The target is a DUF3783 domain-containing protein from Clostridium. The site is a mostly helical surface where methionines lie among polar and charged residues, and the binder is a 123-residue nanobody.

Target sequence: MSRPCIIICNFNDKEAKLLKTYGSMMGLKDQIRVNWTNGNTLVKDILEDNISSECEEEIRDRAIIFNDLPNMKVSMFIDNMKKMRIAPAMKAIVTETSINWTLSHLLKNLIEERKAERQGREAKHIEE

Starting nanobody: QVQLQESGGGLVQAGGSLRLSCTTSGRTFGIILLSWFRQAPGEEREFVGAIQWRGGETDYADSVKGRFTISRDNAKNTFYLQMNSLKTEDTAVYYCAALSPDDEDEPLGNAYWGQGTQVTVSS

A model of the two together, with the target as the first chain:
């Protein structure tokens, strides 16, 4: 909880190294790398470096999840990502609600938010 | 392909001010972020602050907020760290750094570093 960091999900090795370099330049050294094979891990467990390789679904969408960072630093990170031409990624901030979700559940909610926005309908949290 | 050189370091009394300069040269049009770091003997390099190349948005470490300001002078290809209300804890070698993603030939992007300039704050 008191861990300023980002969780990067489903990026390839080259993209992950670029994100690490960029984060370091913004004073954000703490990055946690996960992928879809970690889907059953709770966000709170990811934040404690307690990551398992158990999953039930293969969700390969890229995501960046920000934890305990000032809004300005999040905005700067996102803006500079666009300039570095890294593939588009879904974005989330860890909340009191989402910290208790599995990685897969978080990703499904981000996908539904994206779909709802494109269709002009209201997104709803997916229950697990 | 980006060269950085710091200058303006020196000895200053606590409570005083000092302005560091970082002069950029080479392929500077690709720079997206400029940052200042510092390192005291026996310590890890510490983030001080950063400025976005476009838009000029800045961010600072909590330890220097309100005392340090980053700015730039596009006409001189120079970036500054204005340090006010200096404390002995600010004593360190200060480095500027630039992030410049190359074209497709450098997929990891490049961080370029200066050689550093010493700042010593005496009581």
């Amino acid at each position: 909880m008191s861990r300023p960091c980002i969780i990067i999900c489903n990026f390839n090795d080259k993209e992950a190294k670029l994100l690490k370099t960029y984060g370091s330049m913004m004073g954000l050294k703490d990055q946690i790398r996960v992928n879809w094979t970690n889907g059953n891990t709770l966000v709170k467990d990811i934040l404690e470096d307690n990551i398992s390789s158990e999953c039930e679904e293969e969700i390969r969408d890229r995501a960046i999840i920000f934890n305990d960072l000032p809004n300005m630093k999040v905005s700067m990170f996102i803006d500079n990502m666009k300039k570095m031409r890294i593939a588009p990624a879904m974005k989330a901030i860890v909340t009191e609600t989402s910290i208790n979700w599995t990685l897969s559940h978080l990703l499904k909610n981000l996908i539904e938010e994206r779909k709802a926005e494109r269709q002009g309908r209201e997104a709803k949290h997916i229950e697990e | 392909q980006v060269q950085l050189q710091e200058s303006g370091g020196g000895l200053v009394q606590a409570g005083g001010s000092l302005r560091l300069s970082c002069t950029t040269s080479g392929r500077t049009f690709g720079i997206i972020l400029l940052s200042w770091f510092r390192q005291a003997p026996g310590e890890e390099r510490e983030f001080v602050g950063a400025i976005q190349w476009r838009g000029g948005e800045t961010d600072y470490a909590d330890s220097v907020k309100g005392r340090f300001t980053i700015s730039r002078d596009n006409a001189k290809n120079t970036f500054y760290l204005q340090m006010n209300s200096l404390k002995t804890e600010d004593t360190a070698v200060y480095y500027c750094a630039a992030l410049s993603p190359d074209d497709e030939d450098e997929p990891l992007g490049n961080a370029y570093w200066g050689q550093g300039t010493q700042v010593t704050v005496s009581s």

Every structure here is predicted, and every verdict on binding is computed from those structures rather than measured. Numbering runs sequentially along each chain and follows no antibody scheme.

At the start, binder Leu33, Ser35, Phe37, Phe47, Ala97, Leu99 and Ala111 gather around target Met25, while CDR2 faces target Met72, Lys73 and Met76. Mutations are always in the binder. Each variant is built on the best design so far, called the baseline.

Problem: In CDR2, Gln52 packs against target Met76 and hydrogen-bonds to its backbone, while Thr58 grazes target Met72 and Met76. Would Gln52Ser with Thr58Ala be a step backward?

Solution: No, the prediction is more like standing still, and the baseline stays. Ser52 loses the hydrogen bond, Ala58 only grazes target Met72, and binder Glu57 slips off target Met76. The glutamine's contacts appear dispensable.

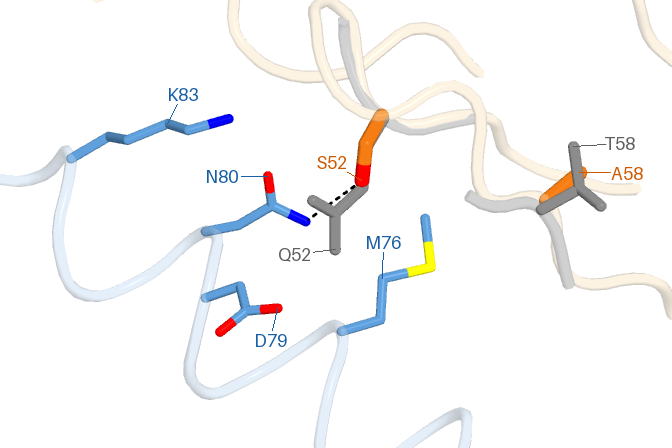
Gln52Ser and Thr58Ala near target Met76, Asp79, Asn80 and Lys83, with old side chains gray, new ones orange and target residues blue. Throughout, dashed lines are the polar contacts of just the one model drawn; some don't hold up in repeat predictions, and the text doesn't count them.

Problem: Near Gln52 and its partner, target Met76, binder Arg54 brushes target Lys83. If we swap in Gln52Leu and Arg54Glu, does the binder hold on any differently?

Solution: Not really; the predicted hold is about the same, and neither mutation is kept. Leu52 rests against target Met76 and Asn80, and Glu54 forms a salt bridge with target Lys83. Losing the Gln52 hydrogen bond, along with Glu57's packing against target Met72, may offset those gains.

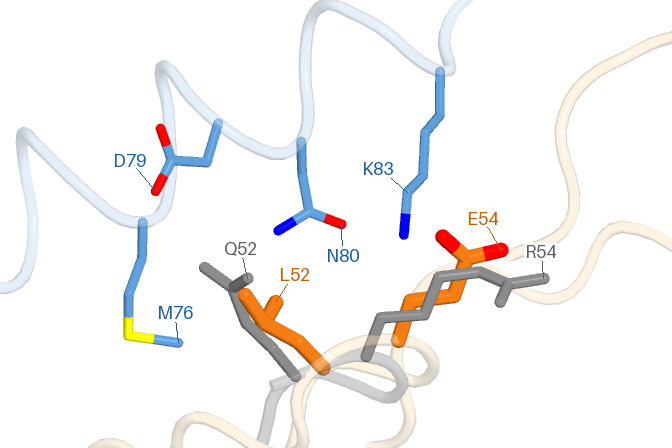
Gln52Leu and Arg54Glu near target Met76, Asn80 and Lys83.

Problem: At those same positions, facing target Met76 and Lys83, is Gln52Ser with Arg54Asp bad news for binding?

Solution: No, the computed news is neutral, so the baseline stands. Both shorter side chains only skim the target. Aspartate makes no salt bridge with target Lys83, perhaps for lack of reach.

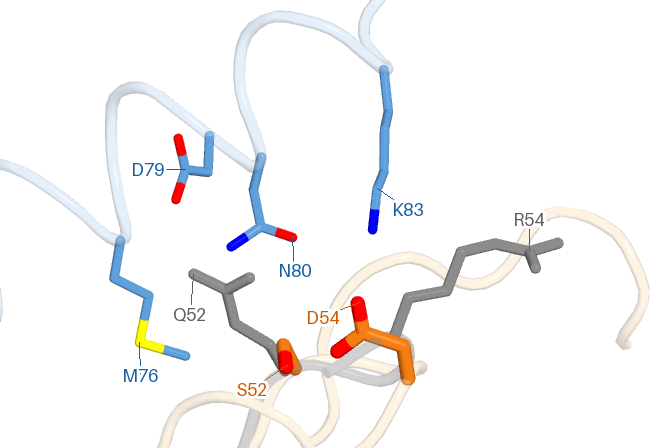
Gln52Ser and Arg54Asp near target Met76, Asn80 and Lys83.

Problem: Ser35 in CDR1 touches target Met25 and hydrogen-bonds to its backbone, and Asp59 in CDR2 pairs with target Lys73 while touching Met76. Assume Ser35Glu and Asp59Ser are introduced. Is binding predicted to drop?

Solution: Yes, steeply, and the variant is dropped. No reliable bound arrangement emerges. Glutamate may be too large and charged beside target Met25, and serine cannot keep a salt bridge, so either mutation could be responsible.

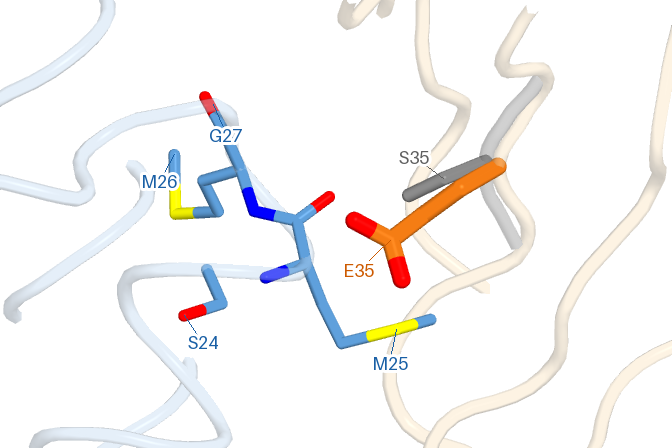
Ser35Glu laid onto the baseline pose, near target Ser24, Met25, Met26 and Gly27.

Problem: Ser35 bonds to target Met25, and Pro107 in CDR3 lightly touches target Lys14 and Leu18. Would ordering Ser35Lys with Pro107Asn give a better binder?

Solution: No, a far worse one is predicted, and the baseline remains. The binder cannot be placed with confidence. Both charges at position 35 accompany a collapse, which suggests limited room there, though neither is tested alone.

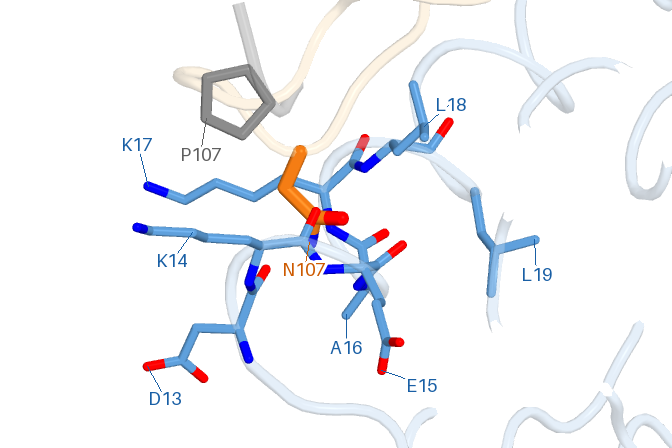
Pro107Asn laid onto the baseline pose, near target Lys14, Lys17 and Leu18.

Problem: Pro107 skims target Lys14 and Leu18, and binder Leu108 leans on target Lys17. Where does Pro107Val with Leu108Trp stand relative to the baseline?

Solution: About level in the prediction, so it is not adopted. Val107 grazes target Lys17, and Trp108 lies against target Leu18 and Arg85. The large ring seems to trade one contact for others of similar worth.

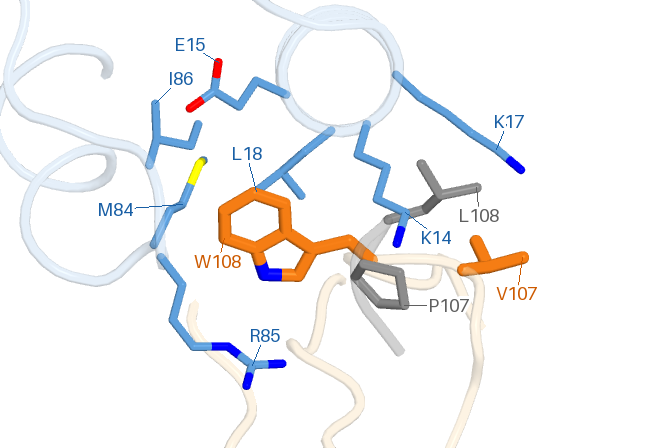
Pro107Val and Leu108Trp near target Lys14, Lys17, Leu18 and Arg85.

Problem: Ala111 in CDR3 sits against target Met25, while Thr58 just reaches target Met72 and Met76. Would Thr58Ile with Ala111Leu be a step backward?

Solution: Yes, predicted binding worsens, and both are discarded. Ile58 remains marginal, while Leu111 keeps target Met25 and adds Thr21. These contacts do not explain the loss, though leucine could be crowding the helix.

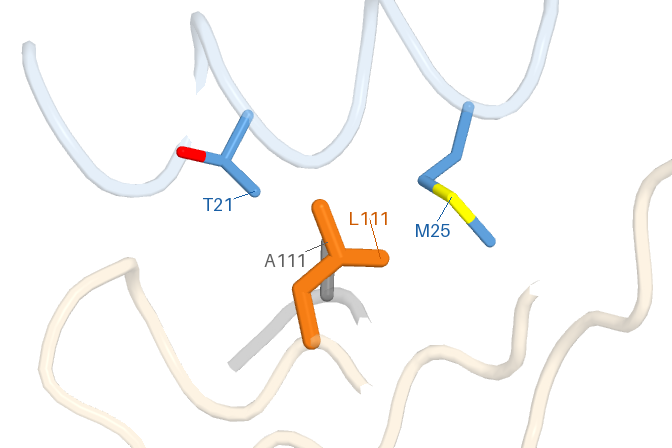
Ala111Leu beside target Thr21 and Met25.

Problem: Glu57 in CDR2 lies against target Met72 and Met76, close to the similarly charged Asp79, and binder Ala111 touches target Met25. With Glu57Arg and Ala111Val, does the binder hold on any differently?

Solution: Yes, it is predicted to hold on better, and both enter the baseline. Arg57 packs against target Met72 and Ser75 and forms a salt bridge with Asp79, while binder Val111 stays on target Met25. Turning repulsion into attraction is a plausible reason, but valine may also fit more snugly.

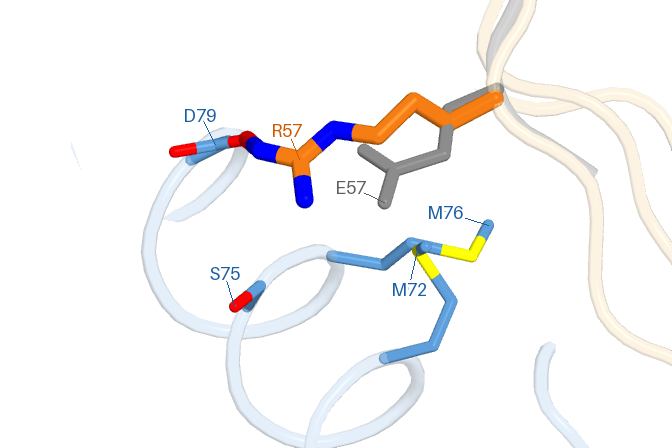
Glu57Arg beside target Met72, Ser75, Met76 and Asp79.

Problem: In CDR3, Ala97 contacts target Met25, and Asp103 has no consistent partner. Is Ala97Val with Asp103Ser bad news?

Solution: Yes, modelled binding suffers badly, and the baseline is unchanged. With no trustworthy complex to inspect, one inference is that valine's extra methyl groups take space that target Met25 needs.

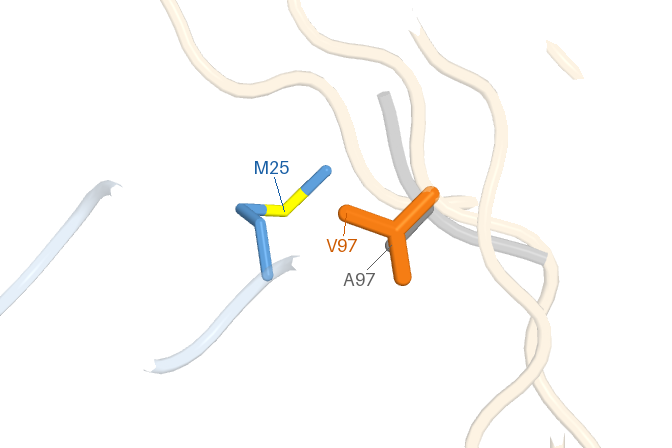
Ala97Val beside target Met25.

Problem: Leu33 in CDR1 presses on target Tyr22 and Met25, while Asp103 makes no lasting contact. Assume Leu33Val and Asp103Tyr are introduced. Is binding predicted to drop?

Solution: No, it is predicted to stay level, and neither is carried forward. Val33 keeps both partners, so a smaller aliphatic residue seems adequate. Tyr103 reaches target Arg85, while binder Asp59 loses its packing against target Lys73.

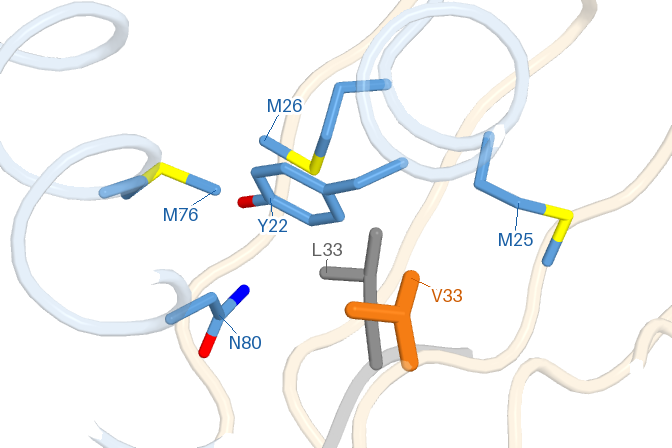
Leu33Val near target Tyr22, Met25 and Met26.

Problem: Ala97 packs against target Met25, which the neighboring Ala98 only brushes. Would ordering Ala97Leu with Ala98Gly give a better binder?

Solution: No, the expected binder is much worse and is set aside. Its position on the target is uncertain. Bulk at 97 is again a suspect, although glycine could also loosen the base of CDR3.

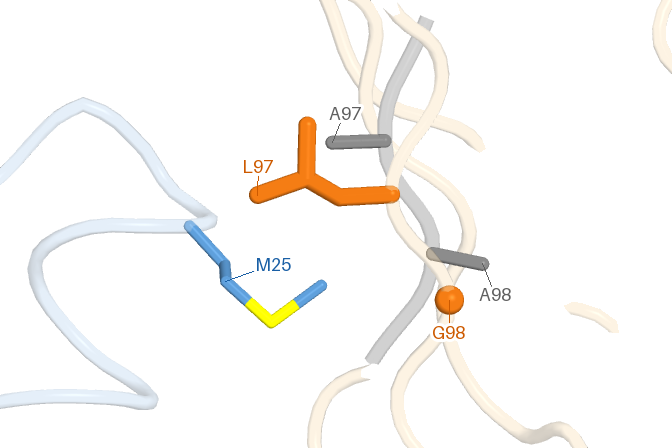
Ala97Leu and Ala98Gly beside target Met25.

Problem: Leu33 contacts target Tyr22 and Met25, and Pro101 in CDR3 grazes target Lys83. Where does Leu33Trp with Pro101Tyr stand?

Solution: Far behind the baseline in the prediction, so it is not kept. No dependable pose is found. Tryptophan may overfill a space that accepts leucine or valine, or replacing proline may disturb the loop.

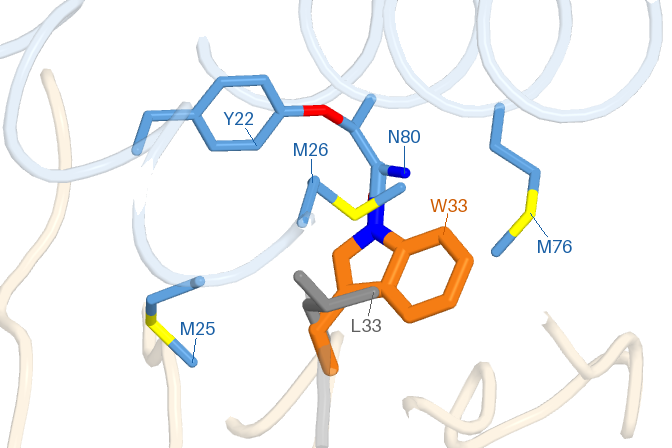
Leu33Trp near target Tyr22, Met25 and Met26.

Problem: Gln52 rests on target Met76, and Ala97 on target Met25. Would Gln52Ala with Ala97Trp be a step backward?

Solution: Yes, a large predicted one, and the baseline holds. The model settles on no convincing complex. Position 52 tolerates shortening to serine, whereas every enlargement at 97 accompanies a collapse, making tryptophan the likelier cause.

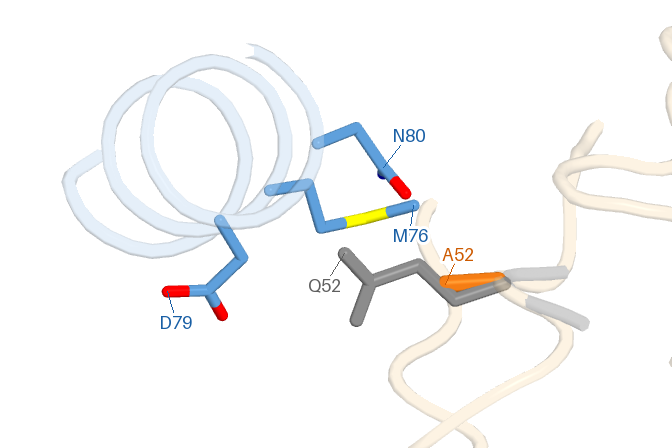
Gln52Ala laid onto the baseline pose, near target Met76, Asp79 and Asn80.

Problem: Leu99 in CDR3 packs against target Tyr22 and Met25, and Thr58 skims target Met72 and Met76. Does swapping in Thr58Tyr and Leu99Ile change the binder's hold?

Solution: Yes, the predicted hold weakens, and neither is kept. Both positions retain their partners, so the contacts offer no explanation. Isoleucine's branching near the backbone may fit less well, but both variants that enlarge position 58 also lose ground.

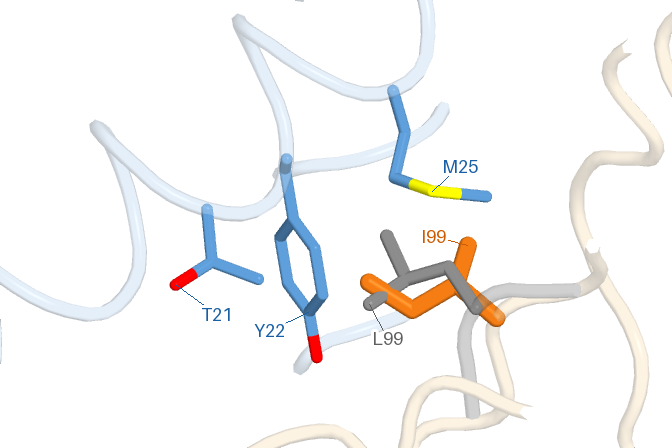
Leu99Ile beside target Thr21, Tyr22 and Met25.

Problem: In CDR3, Asp105 has no stable target contact, and Gly109 only brushes target Leu18 and Thr21. Is Asp105Tyr with Gly109Leu bad news?

Solution: No, good news: predicted binding rises, and this becomes the baseline. Leu109 nestles against target Leu18, Tyr22 and Met84, probably covering a hydrophobic patch that glycine leaves open. Binder Glu106 gains a salt bridge with target Lys14, while Asp59 leaves target Met76. Tyr105 finds no steady partner, though it could influence the loop's shape.

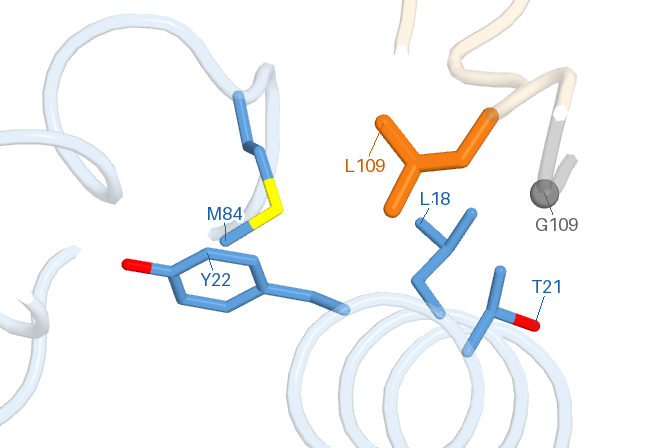
Gly109Leu near target Leu18, Thr21, Tyr22 and Met84.

Problem: Arg57 now hydrogen-bonds to target Ser75 and packs against it and Met76, while Glu104 in CDR3 grazes target Arg85. Assume Arg57Asn and Glu104Asp are introduced. Is binding predicted to drop?

Solution: Yes, it is predicted to drop, so the baseline stays. Asn57 touches target Met72 and Met76 but loses the hydrogen bond, while binder Asp104 gains a backbone hydrogen bond to target Arg85. Arginine's reach and positive charge near target Asp79 are probably missed.

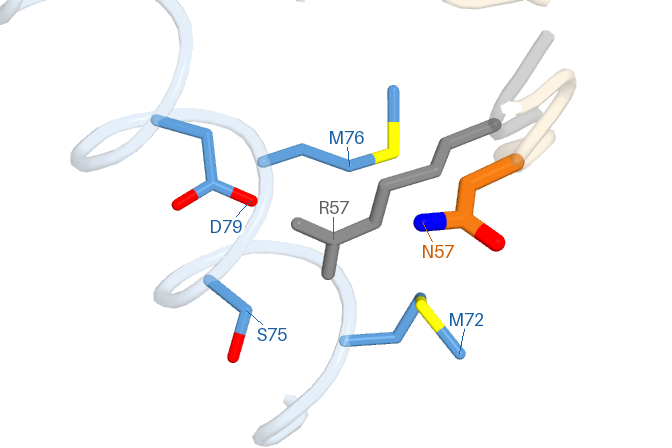
Arg57Asn beside target Met72, Ser75, Met76 and Asp79.

Problem: Gln52 now contacts target Met76 and Asn80, hydrogen-bonding to the latter, and Pro101 lightly touches target Lys83. Where does Gln52Ser with Pro101Gln stand?

Solution: Ahead of the baseline in predicted binding, and both are kept. Ser52 retains the bond to target Asn80. Gln101 packs against target Met84 and Arg85 and hydrogen-bonds to the Arg85 backbone, while binder Ile32 shifts from target Lys83 to Asn80 and Met84. The earlier Gln52Ser variants are neutral, which points toward Gln101, but their different baseline leaves the credit uncertain.

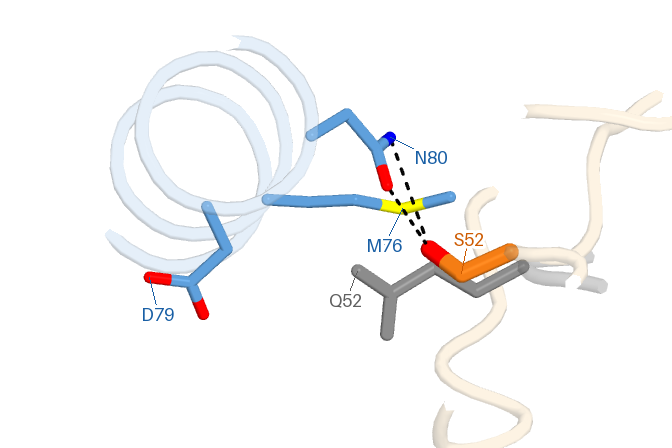
Gln52Ser beside target Met76, Asp79 and Asn80.

This last variant is the best overall, with a confidently modelled interface and far better predicted binding than the start. It carries Gln52Ser, Glu57Arg, Pro101Gln, Asp105Tyr, Gly109Leu and Ala111Val.

Final nanobody: QVQLQESGGGLVQAGGSLRLSCTTSGRTFGIILLSWFRQAPGEEREFVGAISWRGGRTDYADSVKGRFTISRDNAKNTFYLQMNSLKTEDTAVYYCAALSQDDEYEPLLNVYWGQGTQVTVSS

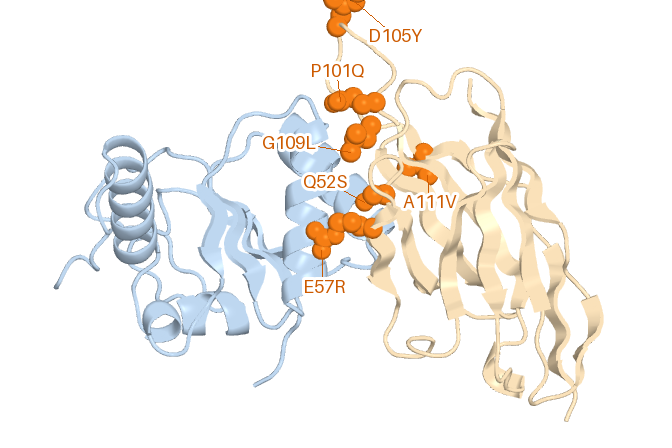
The whole final complex, with the target pale blue, the binder pale orange and side chains that differ from the start as orange spheres.

The predictions favor a close-fitting pocket around target Met25. On the binder, that means small Ser35 and Ala97, aromatic Phe37 and Phe47, leucine or valine at 33, leucine at 99 and a compact residue such as valine at 111.

Around that core, they favor arginine at 57 facing target Ser75 and Asp79, with binder Asp59 still paired to target Lys73. In CDR3 they favor leucine at 109 against target Leu18, Tyr22 and Met84, and glutamine at 101 reaching the backbone of target Arg85. Binder position 52 is permissive, and serine suffices to bond with target Asn80.

Because the mutations come in pairs, these preferences remain inferences. The predictions argue most strongly against long charged residues at 35, anything larger than alanine at 97 and tryptophan at 33, and more tentatively against isoleucine at 99, leucine at 111 and extra bulk at 58.